Biochemist: An arginine sits in a loop at the binding site on our target, selenoprotein W from Nitzschia inconspicua. The binder is a nanobody, numbered sequentially along its chain.

Target sequence: MTKLKVQVQYCGYGKYYRGLKKWLEEQPDLADQIEIEGVEDRGVTGNFEIRIGPDRKLIHSKRTRGQGRAESTQERAVIAELIQDYIDENQ

Starting nanobody: EVQLVESGGGLVQAGGSLRLSCVASGILLISHNMAWYRQPPGNERDWVATIIGKKAIYADSVKGRFTVSRDNAKNTLYLQMNSLEPEDTATYYCWDEDIDIWGQGTLVTVSS

Modelled complex:
Amino acid sequence: MTKLKVQVQYCGYGKYYRGLKKWLEEQPDLADQIEIEGVEDRGVTGNFEIRIGPDRKLIHSKRTRGQGRAESTQERAVIAELIQDYIDENQ
Amino acid sequence: EVQLVESGGGLVQAGGSLRLSCVASGILLISHNMAWYRQPPGNERDWVATIIGKKAIYADSVKGRFTVSRDNAKNTLYLQMNSLEPEDTATYYCWDEDIDIWGQGTLVTVSS
Repeated sequence: MTKLKVQVQYCGYGKYYRGLKKWLEEQPDLADQIEIEGVEDRGVTGNFEIRIGPDRKLIHSKRTRGQGRAESTQERAVIAELIQDYIDENQ
Repeated sequence: EVQLVESGGGLVQAGGSLRLSCVASGILLISHNMAWYRQPPGNERDWVATIIGKKAIYADSVKGRFTVSRDNAKNTLYLQMNSLEPEDTATYYCWDEDIDIWGQGTLVTVSS
């Protein structure tokens, strides 16, 4: 099975991207099912946007939804749940 | 042609409830990310809620009061609004995030 692509698009938030990536890779039910990629914007965009799968489903958005930079346990738990739901619906 | 049509808006007293509908034609909503936004008079459009698959996520200002659901058989997205406050007064828009299509909006007025 091909791992699910998880793309994190960010502007100047590399610390937060790396923190989220590490946290997701530590989740035993997810780590072997996902491949996490960071895409840093070239300029000041305010983005911290997470898209998953080939259809690029937007599961977290700082720009359009006012969500944070995925540093809280609560935000991370929601992101993980949405990723798992996507995997379950597309298996 | 693809259309989203919102309905169910109106005048309601503070503390009241209202249910909005968003009916899609020309496409099926199944598996699409669908959202509600609102634009208060004289202000910019604000995110209210998004449904992704079977889960909904909400802006902090509406958590616990608003519920998003969808009925795939009726090709309809719903927004149940409870415990309404005057600050909820806005034009409410349905958005299909996957294809970037908006409805024309339905006005909700909450009087004190």

Structural biologist: That is Arg65. The target also presents a strand carrying Lys57, Leu58 and Ile59, and a helix where Val78 and Leu82 lie among the acidic Glu81, Asp85 and Glu89. Every structure and binding effect here is computed, not measured.

Biochemist: If we mutate the binder's isoleucine 57 to histidine, does binding suffer?

Structural biologist: Yes, predicted binding suffers badly. Ile57, in CDR2, rests against the target's Arg65, and with histidine no reliable complex emerges. A polar ring may fit poorly where a branched hydrocarbon sits. We keep the starting sequence as the working design.

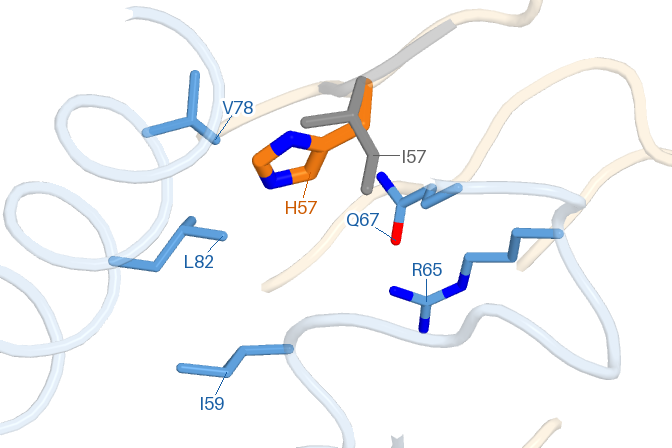
Isoleucine 57 to histidine, overlaid on the earlier pose near the target's Ile59, Arg65 and Leu82, with the old side chain gray, the new one orange and target residues blue. Here and below, any dashes link polar atoms that lie close in one sampled model; the text follows the consensus of the predictions, so the two can differ.

Biochemist: With isoleucine 52 to tyrosine and lysine 54 to arginine, is the complex more or less stable?

Structural biologist: Much less stable, by prediction. In CDR2, Ile52 nestles against the target's Ile59 and Leu82, while Lys54 only grazes Glu89. The variant has no dependable placement. I suspect tyrosine crowds that hydrophobic patch, but this design cannot separate the mutations.

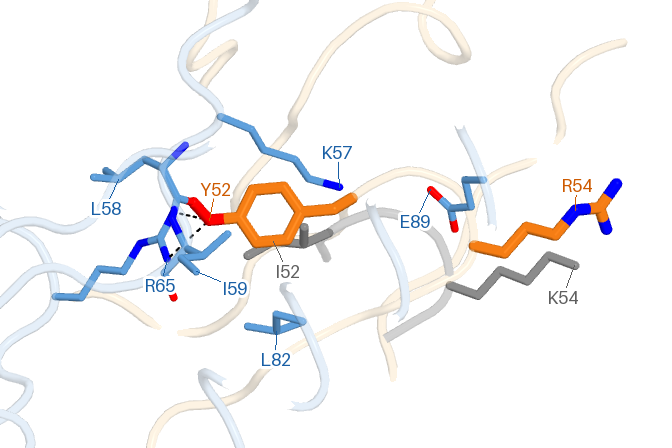
Isoleucine 52 to tyrosine and lysine 54 to arginine, with the target's Ile59, Leu82 and Glu89.

Biochemist: Tell me whether isoleucine 57 to threonine, with aspartate 98 to tyrosine, improves affinity.

Structural biologist: No, predicted affinity drops sharply, and the binding mode becomes uncertain. Threonine puts a hydroxyl where isoleucine meets the target's Arg65, and tyrosine removes the charge that pairs CDR3 with the target's Lys57. Either could be responsible.

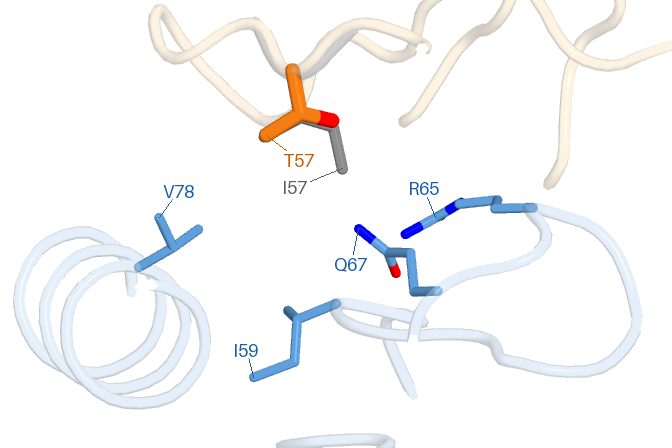
Isoleucine 57 to threonine, overlaid on the earlier pose near the target's Ile59, Arg65 and Val78.

Biochemist: If we make asparagine 33 to valine and lysine 54 to asparagine, do we lose affinity?

Structural biologist: Yes, computed affinity falls steeply, with no convincing complex. Asn33, in CDR1, hydrogen-bonds to the backbone of the target's Leu58, which a valine side chain cannot do. That seems costlier than losing Lys54's faint touch on the target's Glu89, though neither mutation appears alone.

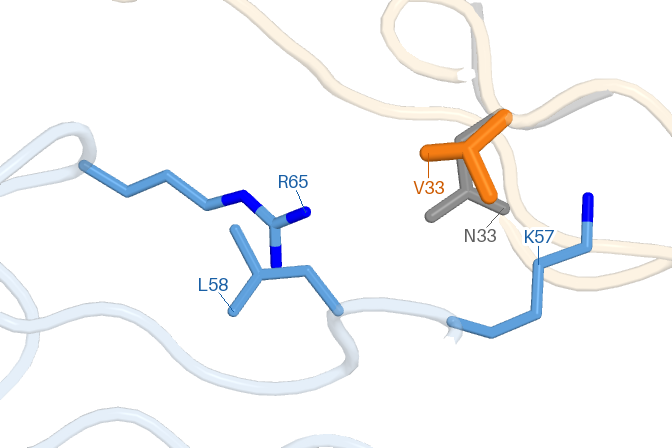
Asparagine 33 to valine, overlaid on the earlier pose beside the target's Lys57 and Leu58.

Biochemist: Does binding suffer with isoleucine 57 to valine?

Structural biologist: No, predicted binding improves. Valine gives up isoleucine's contact with the target's Arg65 and lightly brushes Gln67, Val78 and Leu82, while the binder's framework Trp47 gains contact with Gln67. Trimming one carbon while staying nonpolar may let the surfaces settle together. This becomes the working design.

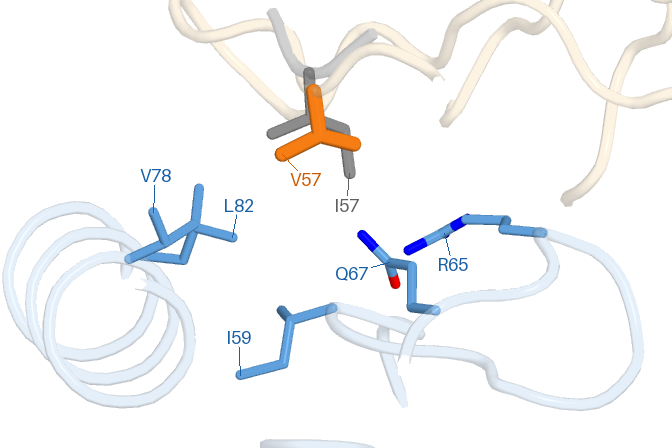
Isoleucine 57 to valine, with the target's Arg65, Gln67, Val78 and Leu82.

Biochemist: Do asparagine 33 to arginine and lysine 55 to arginine make the complex more or less stable?

Structural biologist: Far less stable in the prediction, which finds no trustworthy arrangement. In the working design, Asn33 touches the target's Lys57 and bonds to the Leu58 backbone, while Lys55, in CDR2, lies on the target's Leu82 and forms a salt bridge with Asp85. Arginine at 55 preserves the charge, so I lean toward blaming position 33, where it brings bulk and positive charge beside a target lysine.

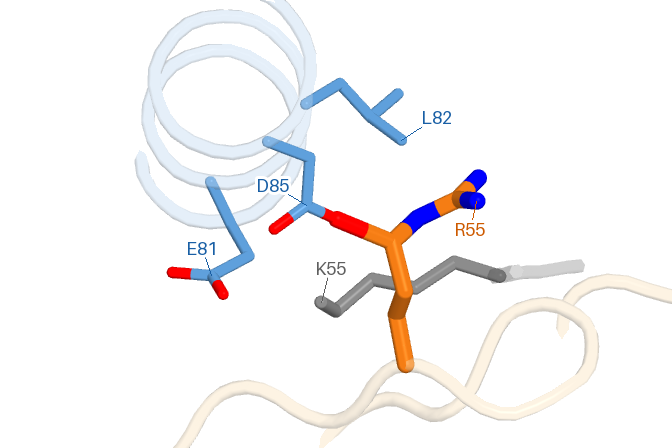
Lysine 55 to arginine, with the target's Glu81, Leu82 and Asp85.

Biochemist: Does affinity improve with threonine 50 to serine and lysine 55 to aspartate?

Structural biologist: No, modelled affinity drops a long way, leaving no clear binding mode. Serine lacks a methyl that may help Thr50, in CDR2, lean on the target's Arg65. Aspartate replaces the salt-bridging lysine with a negative charge facing the target's Asp85. Repulsion is plausible, though the two effects are entangled.

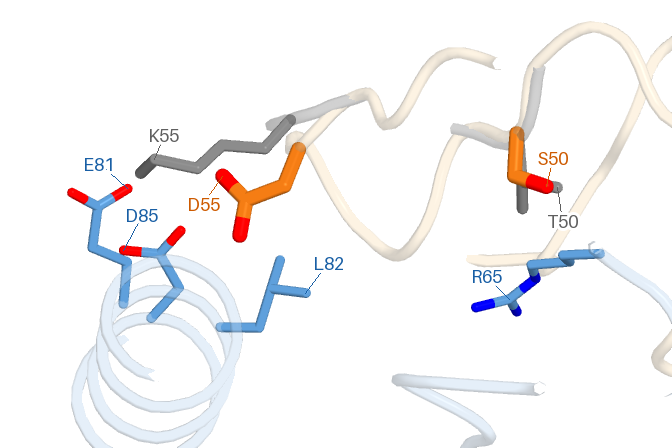
Lysine 55 to aspartate and threonine 50 to serine, overlaid on the earlier pose near the target's Arg65, Glu81 and Asp85.

Biochemist: If we make glutamate 97 to leucine, do we lose affinity?

Structural biologist: Yes, predicted affinity falls heavily. Glu97, in CDR3, lies against the target's Leu58 and forms a salt bridge with Arg65. Leucine could supply the nonpolar contact but not the charge, and no credible complex remains. The ion pair therefore looks important.

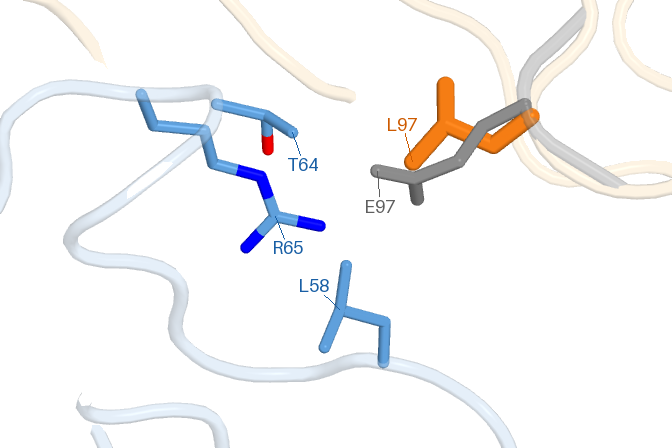
Glutamate 97 to leucine, overlaid on the earlier pose beside the target's Leu58 and Arg65.

Biochemist: Would binding suffer from lysine 55 to arginine together with alanine 56 to glycine?

Structural biologist: No, predicted binding improves greatly. Lysine pairs with the target's Asp85 alone, whereas arginine's broad guanidinium group engages both Glu81 and Asp85, and its side chain still covers Leu82. Position 56 has no steady target contact either way, but glycine may help the loop adjust, so the credit belongs to the pair. Both join the working design.

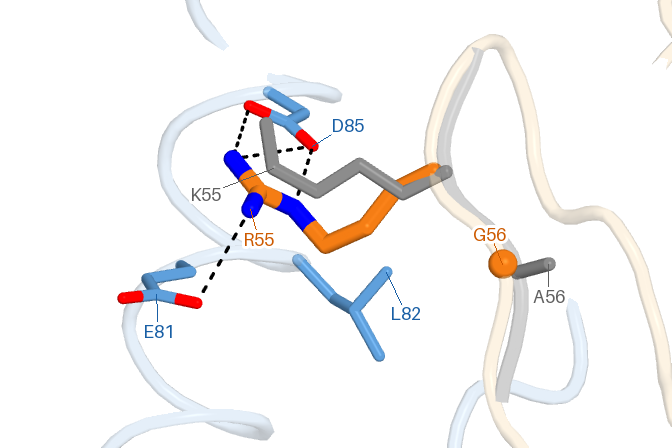
Lysine 55 to arginine and alanine 56 to glycine, with the target's Glu81, Leu82 and Asp85.

Biochemist: With leucine 28 to proline and isoleucine 99 to threonine, is the complex more or less stable?

Structural biologist: About equally stable, as modelled. Neither position, in CDR1 and CDR3 respectively, holds a lasting target contact before or after. The binder's Asp98 loses its salt bridge to the target's Lys57, suggesting that this pairing is dispensable. The working design stays unchanged.

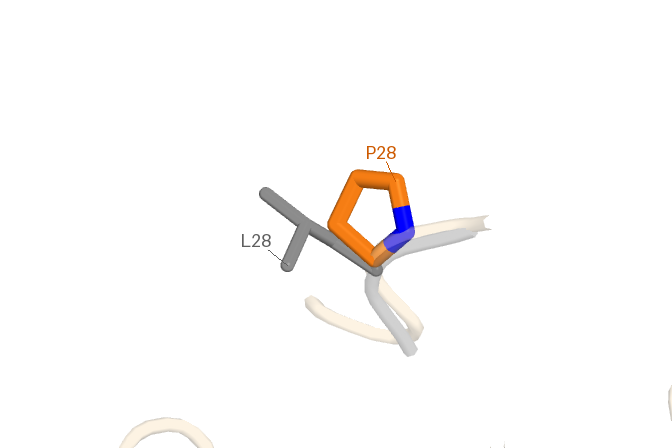
Leucine 28 to proline, with no target residue near enough to be drawn.

Biochemist: Tell me whether isoleucine 30 to arginine, with glycine 53 to threonine, improves affinity.

Structural biologist: Yes, computed affinity improves. In CDR2, Gly53 hardly reaches the target's Glu89, while threonine supplies a side chain that rests on Asp85 and Glu89. The binder's Lys54 now meets Asp85 too, and Asn33 gains a hydrogen bond to the target's Lys57, although Asp98 loses its bridge there. Position 30, in CDR1, makes no persistent contact before or after, so threonine is the likelier contributor. We carry both forward.

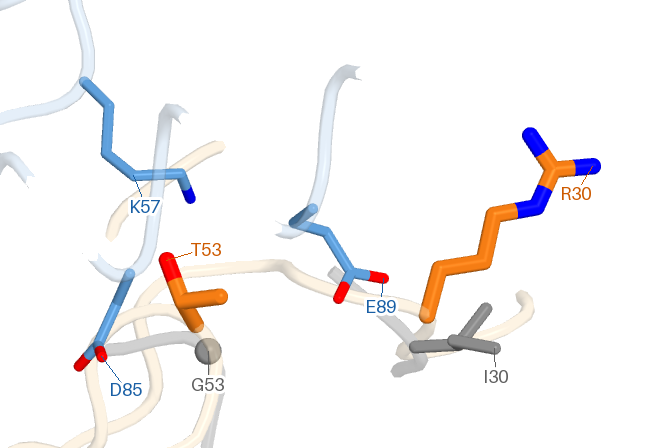
Glycine 53 to threonine and isoleucine 30 to arginine, with the target's Lys57, Asp85 and Glu89.

Biochemist: If we make threonine 50 to tyrosine and glutamate 97 to arginine, do we lose affinity?

Structural biologist: Yes, expected affinity plunges, and the nanobody has no settled position. Thr50 by now only skims the target's Arg65, and tyrosine adds considerable bulk there. Arginine at 97 trades the salt bridge to Arg65 for a like charge. That could suffice, given the leucine result, but tyrosine may contribute.

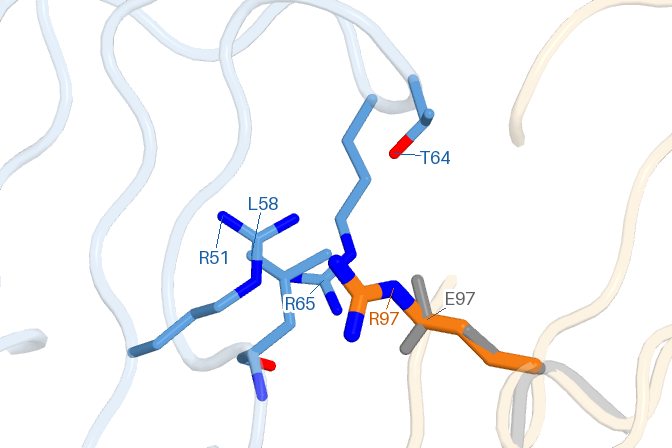
Glutamate 97 to arginine, overlaid on the earlier pose near the target's Arg51, Leu58 and Arg65.

Biochemist: Does binding suffer with isoleucine 52 to tyrosine alone?

Structural biologist: Yes, severely, according to the prediction. Ile52 now fits against the target's Lys57, Ile59 and Leu82, and with tyrosine no reliable complex forms. Here the mutation is isolated, supporting the idea that this spot between strand and helix suits a compact aliphatic side chain.

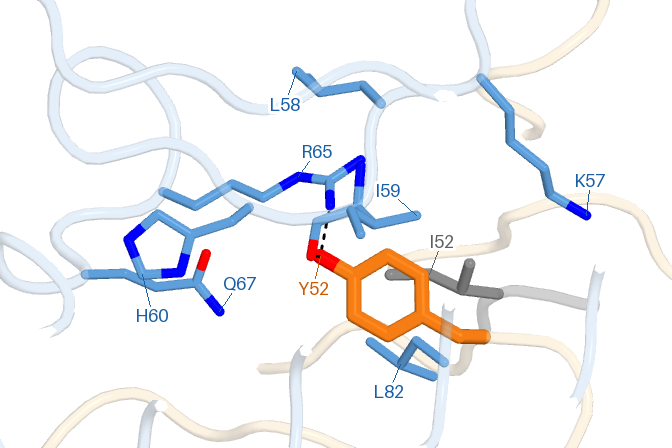
Isoleucine 52 to tyrosine, with the target's Lys57, Ile59 and Leu82.

Biochemist: Do arginine 55 to proline and glutamate 97 to valine leave the complex more or less stable?

Structural biologist: Much less stable, as computed, with no persuasive docking arrangement. Proline cannot maintain Arg55's bridges to the target's Glu81 and Asp85, and it constrains the backbone. Valine cannot pair with the target's Arg65. Charge pairing is removed on both sides of the site, so we cannot apportion the loss.

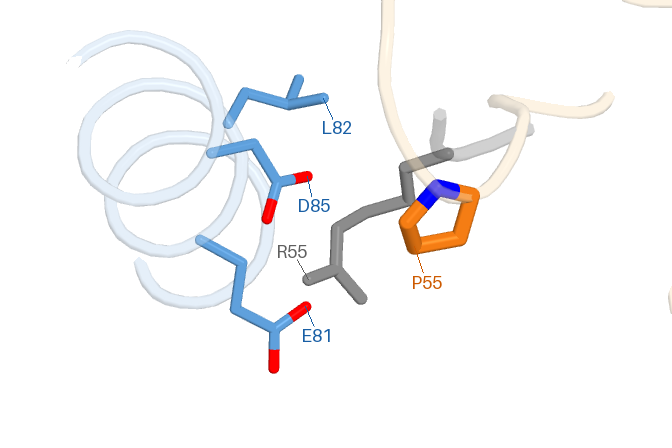
Arginine 55 to proline, overlaid on the earlier pose beside the target's Glu81, Leu82 and Asp85.

Biochemist: Does serine 31 to arginine improve affinity?

Structural biologist: No, predicted affinity is about steady. This CDR1 residue hydrogen-bonds to the target's Lys57 through a backbone contact, which survives the swap. Arginine adds a salt bridge to the target's Glu89, but the cost of desolvating and ordering a long side chain may cancel the benefit. The working design keeps serine.

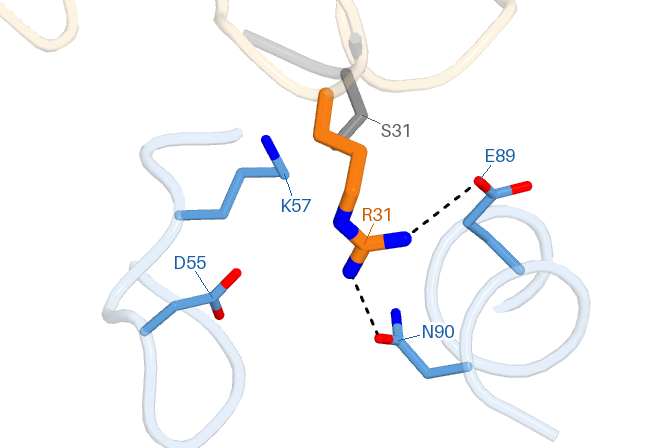
Serine 31 to arginine, with the target's Lys57 and Glu89.

Biochemist: If we make valine 57 to asparagine, do we lose affinity?

Structural biologist: Yes, modelled affinity falls a great deal, and the placement becomes unreliable. Valine makes only glancing contact with the target's Gln67, Val78 and Leu82, but an amide there may shed water without finding enough partners. Histidine and threonine, also polar, appear in poorly performing designs too.

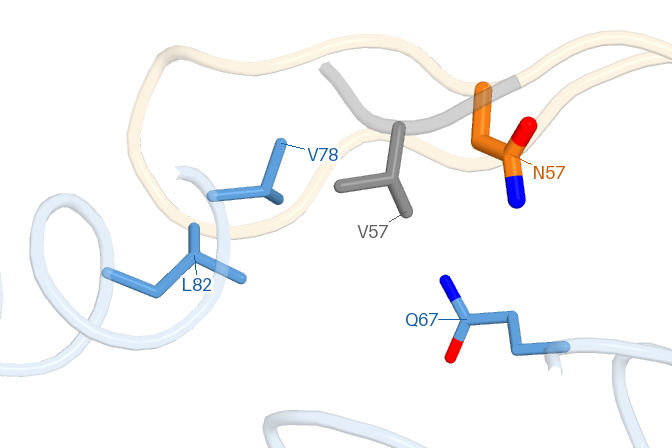
Valine 57 to asparagine, with the target's Gln67, Val78 and Leu82.

Biochemist: Would binding suffer from isoleucine 52 to leucine plus arginine 55 to lysine?

Structural biologist: Yes, predicted binding suffers greatly, with no well-defined complex. Leucine branches differently from the isoleucine fitted against the target's Lys57, Ile59 and Leu82, and lysine may not span Glu81 and Asp85 as arginine does. Earlier working designs tolerate Lys55, which casts suspicion on leucine, although their CDR2 differs elsewhere.

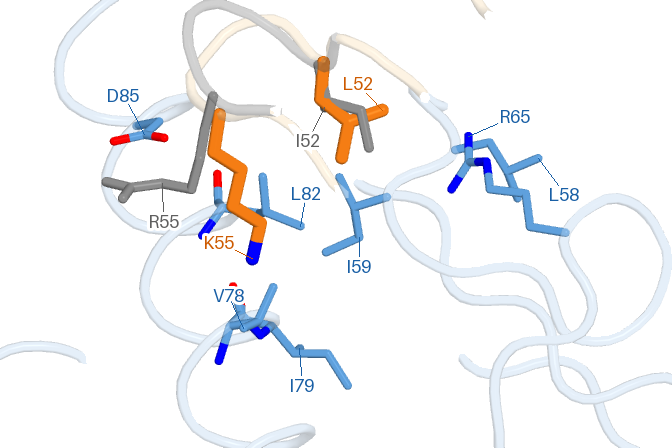
Isoleucine 52 to leucine and arginine 55 to lysine, overlaid on the earlier pose near the target's Ile59, Leu82 and Asp85.

Biochemist: Which design is best overall?

Structural biologist: The one combining isoleucine 30 to arginine, glycine 53 to threonine, lysine 55 to arginine, alanine 56 to glycine and isoleucine 57 to valine. It is predicted to bind far better than the start, with a confidently modelled interface.

Final nanobody: EVQLVESGGGLVQAGGSLRLSCVASGILLRSHNMAWYRQPPGNERDWVATIITKRGVYADSVKGRFTVSRDNAKNTLYLQMNSLEPEDTATYYCWDEDIDIWGQGTLVTVSS

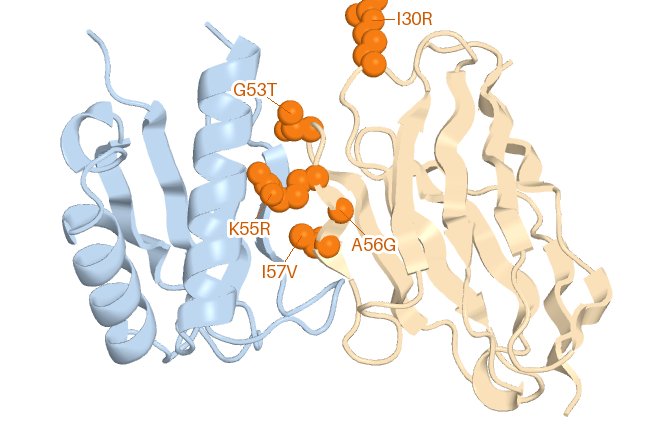
The whole final complex, with the target pale blue, the binder pale orange and side chains that differ from the start as orange spheres.

Biochemist: What does this target want from a binder?

Structural biologist: The predictions favor a closely fitted hydrophobic center flanked by complementary charges. The binder's Ile52 covers the target's Ile59 and Leu82, and position 57 does best with small, nonpolar valine. On one side, the binder's Glu97 pairs with the target's Arg65, which framework Trp47 also contacts. On the other, the binder's Arg55, introduced alongside Gly56, bridges the target's Glu81 and Asp85, while Thr53 and Lys54 lie along the same acidic helix.

They also favor keeping the hydrogen bonds from the binder's Ser31 and Asn33 to the target's strand at Lys57 and Leu58, and from framework Tyr37 to the backbone of the target's Thr64. They argue against tyrosine at binder position 52, polar side chains at 57 and losing the acid at 97. Less certainly, since these mutations come in pairs, they disfavor leucine at 52, replacing Asn33 or Thr50, and aspartate or proline at 55. An extra salt bridge, as at position 31, need not bring any predicted gain.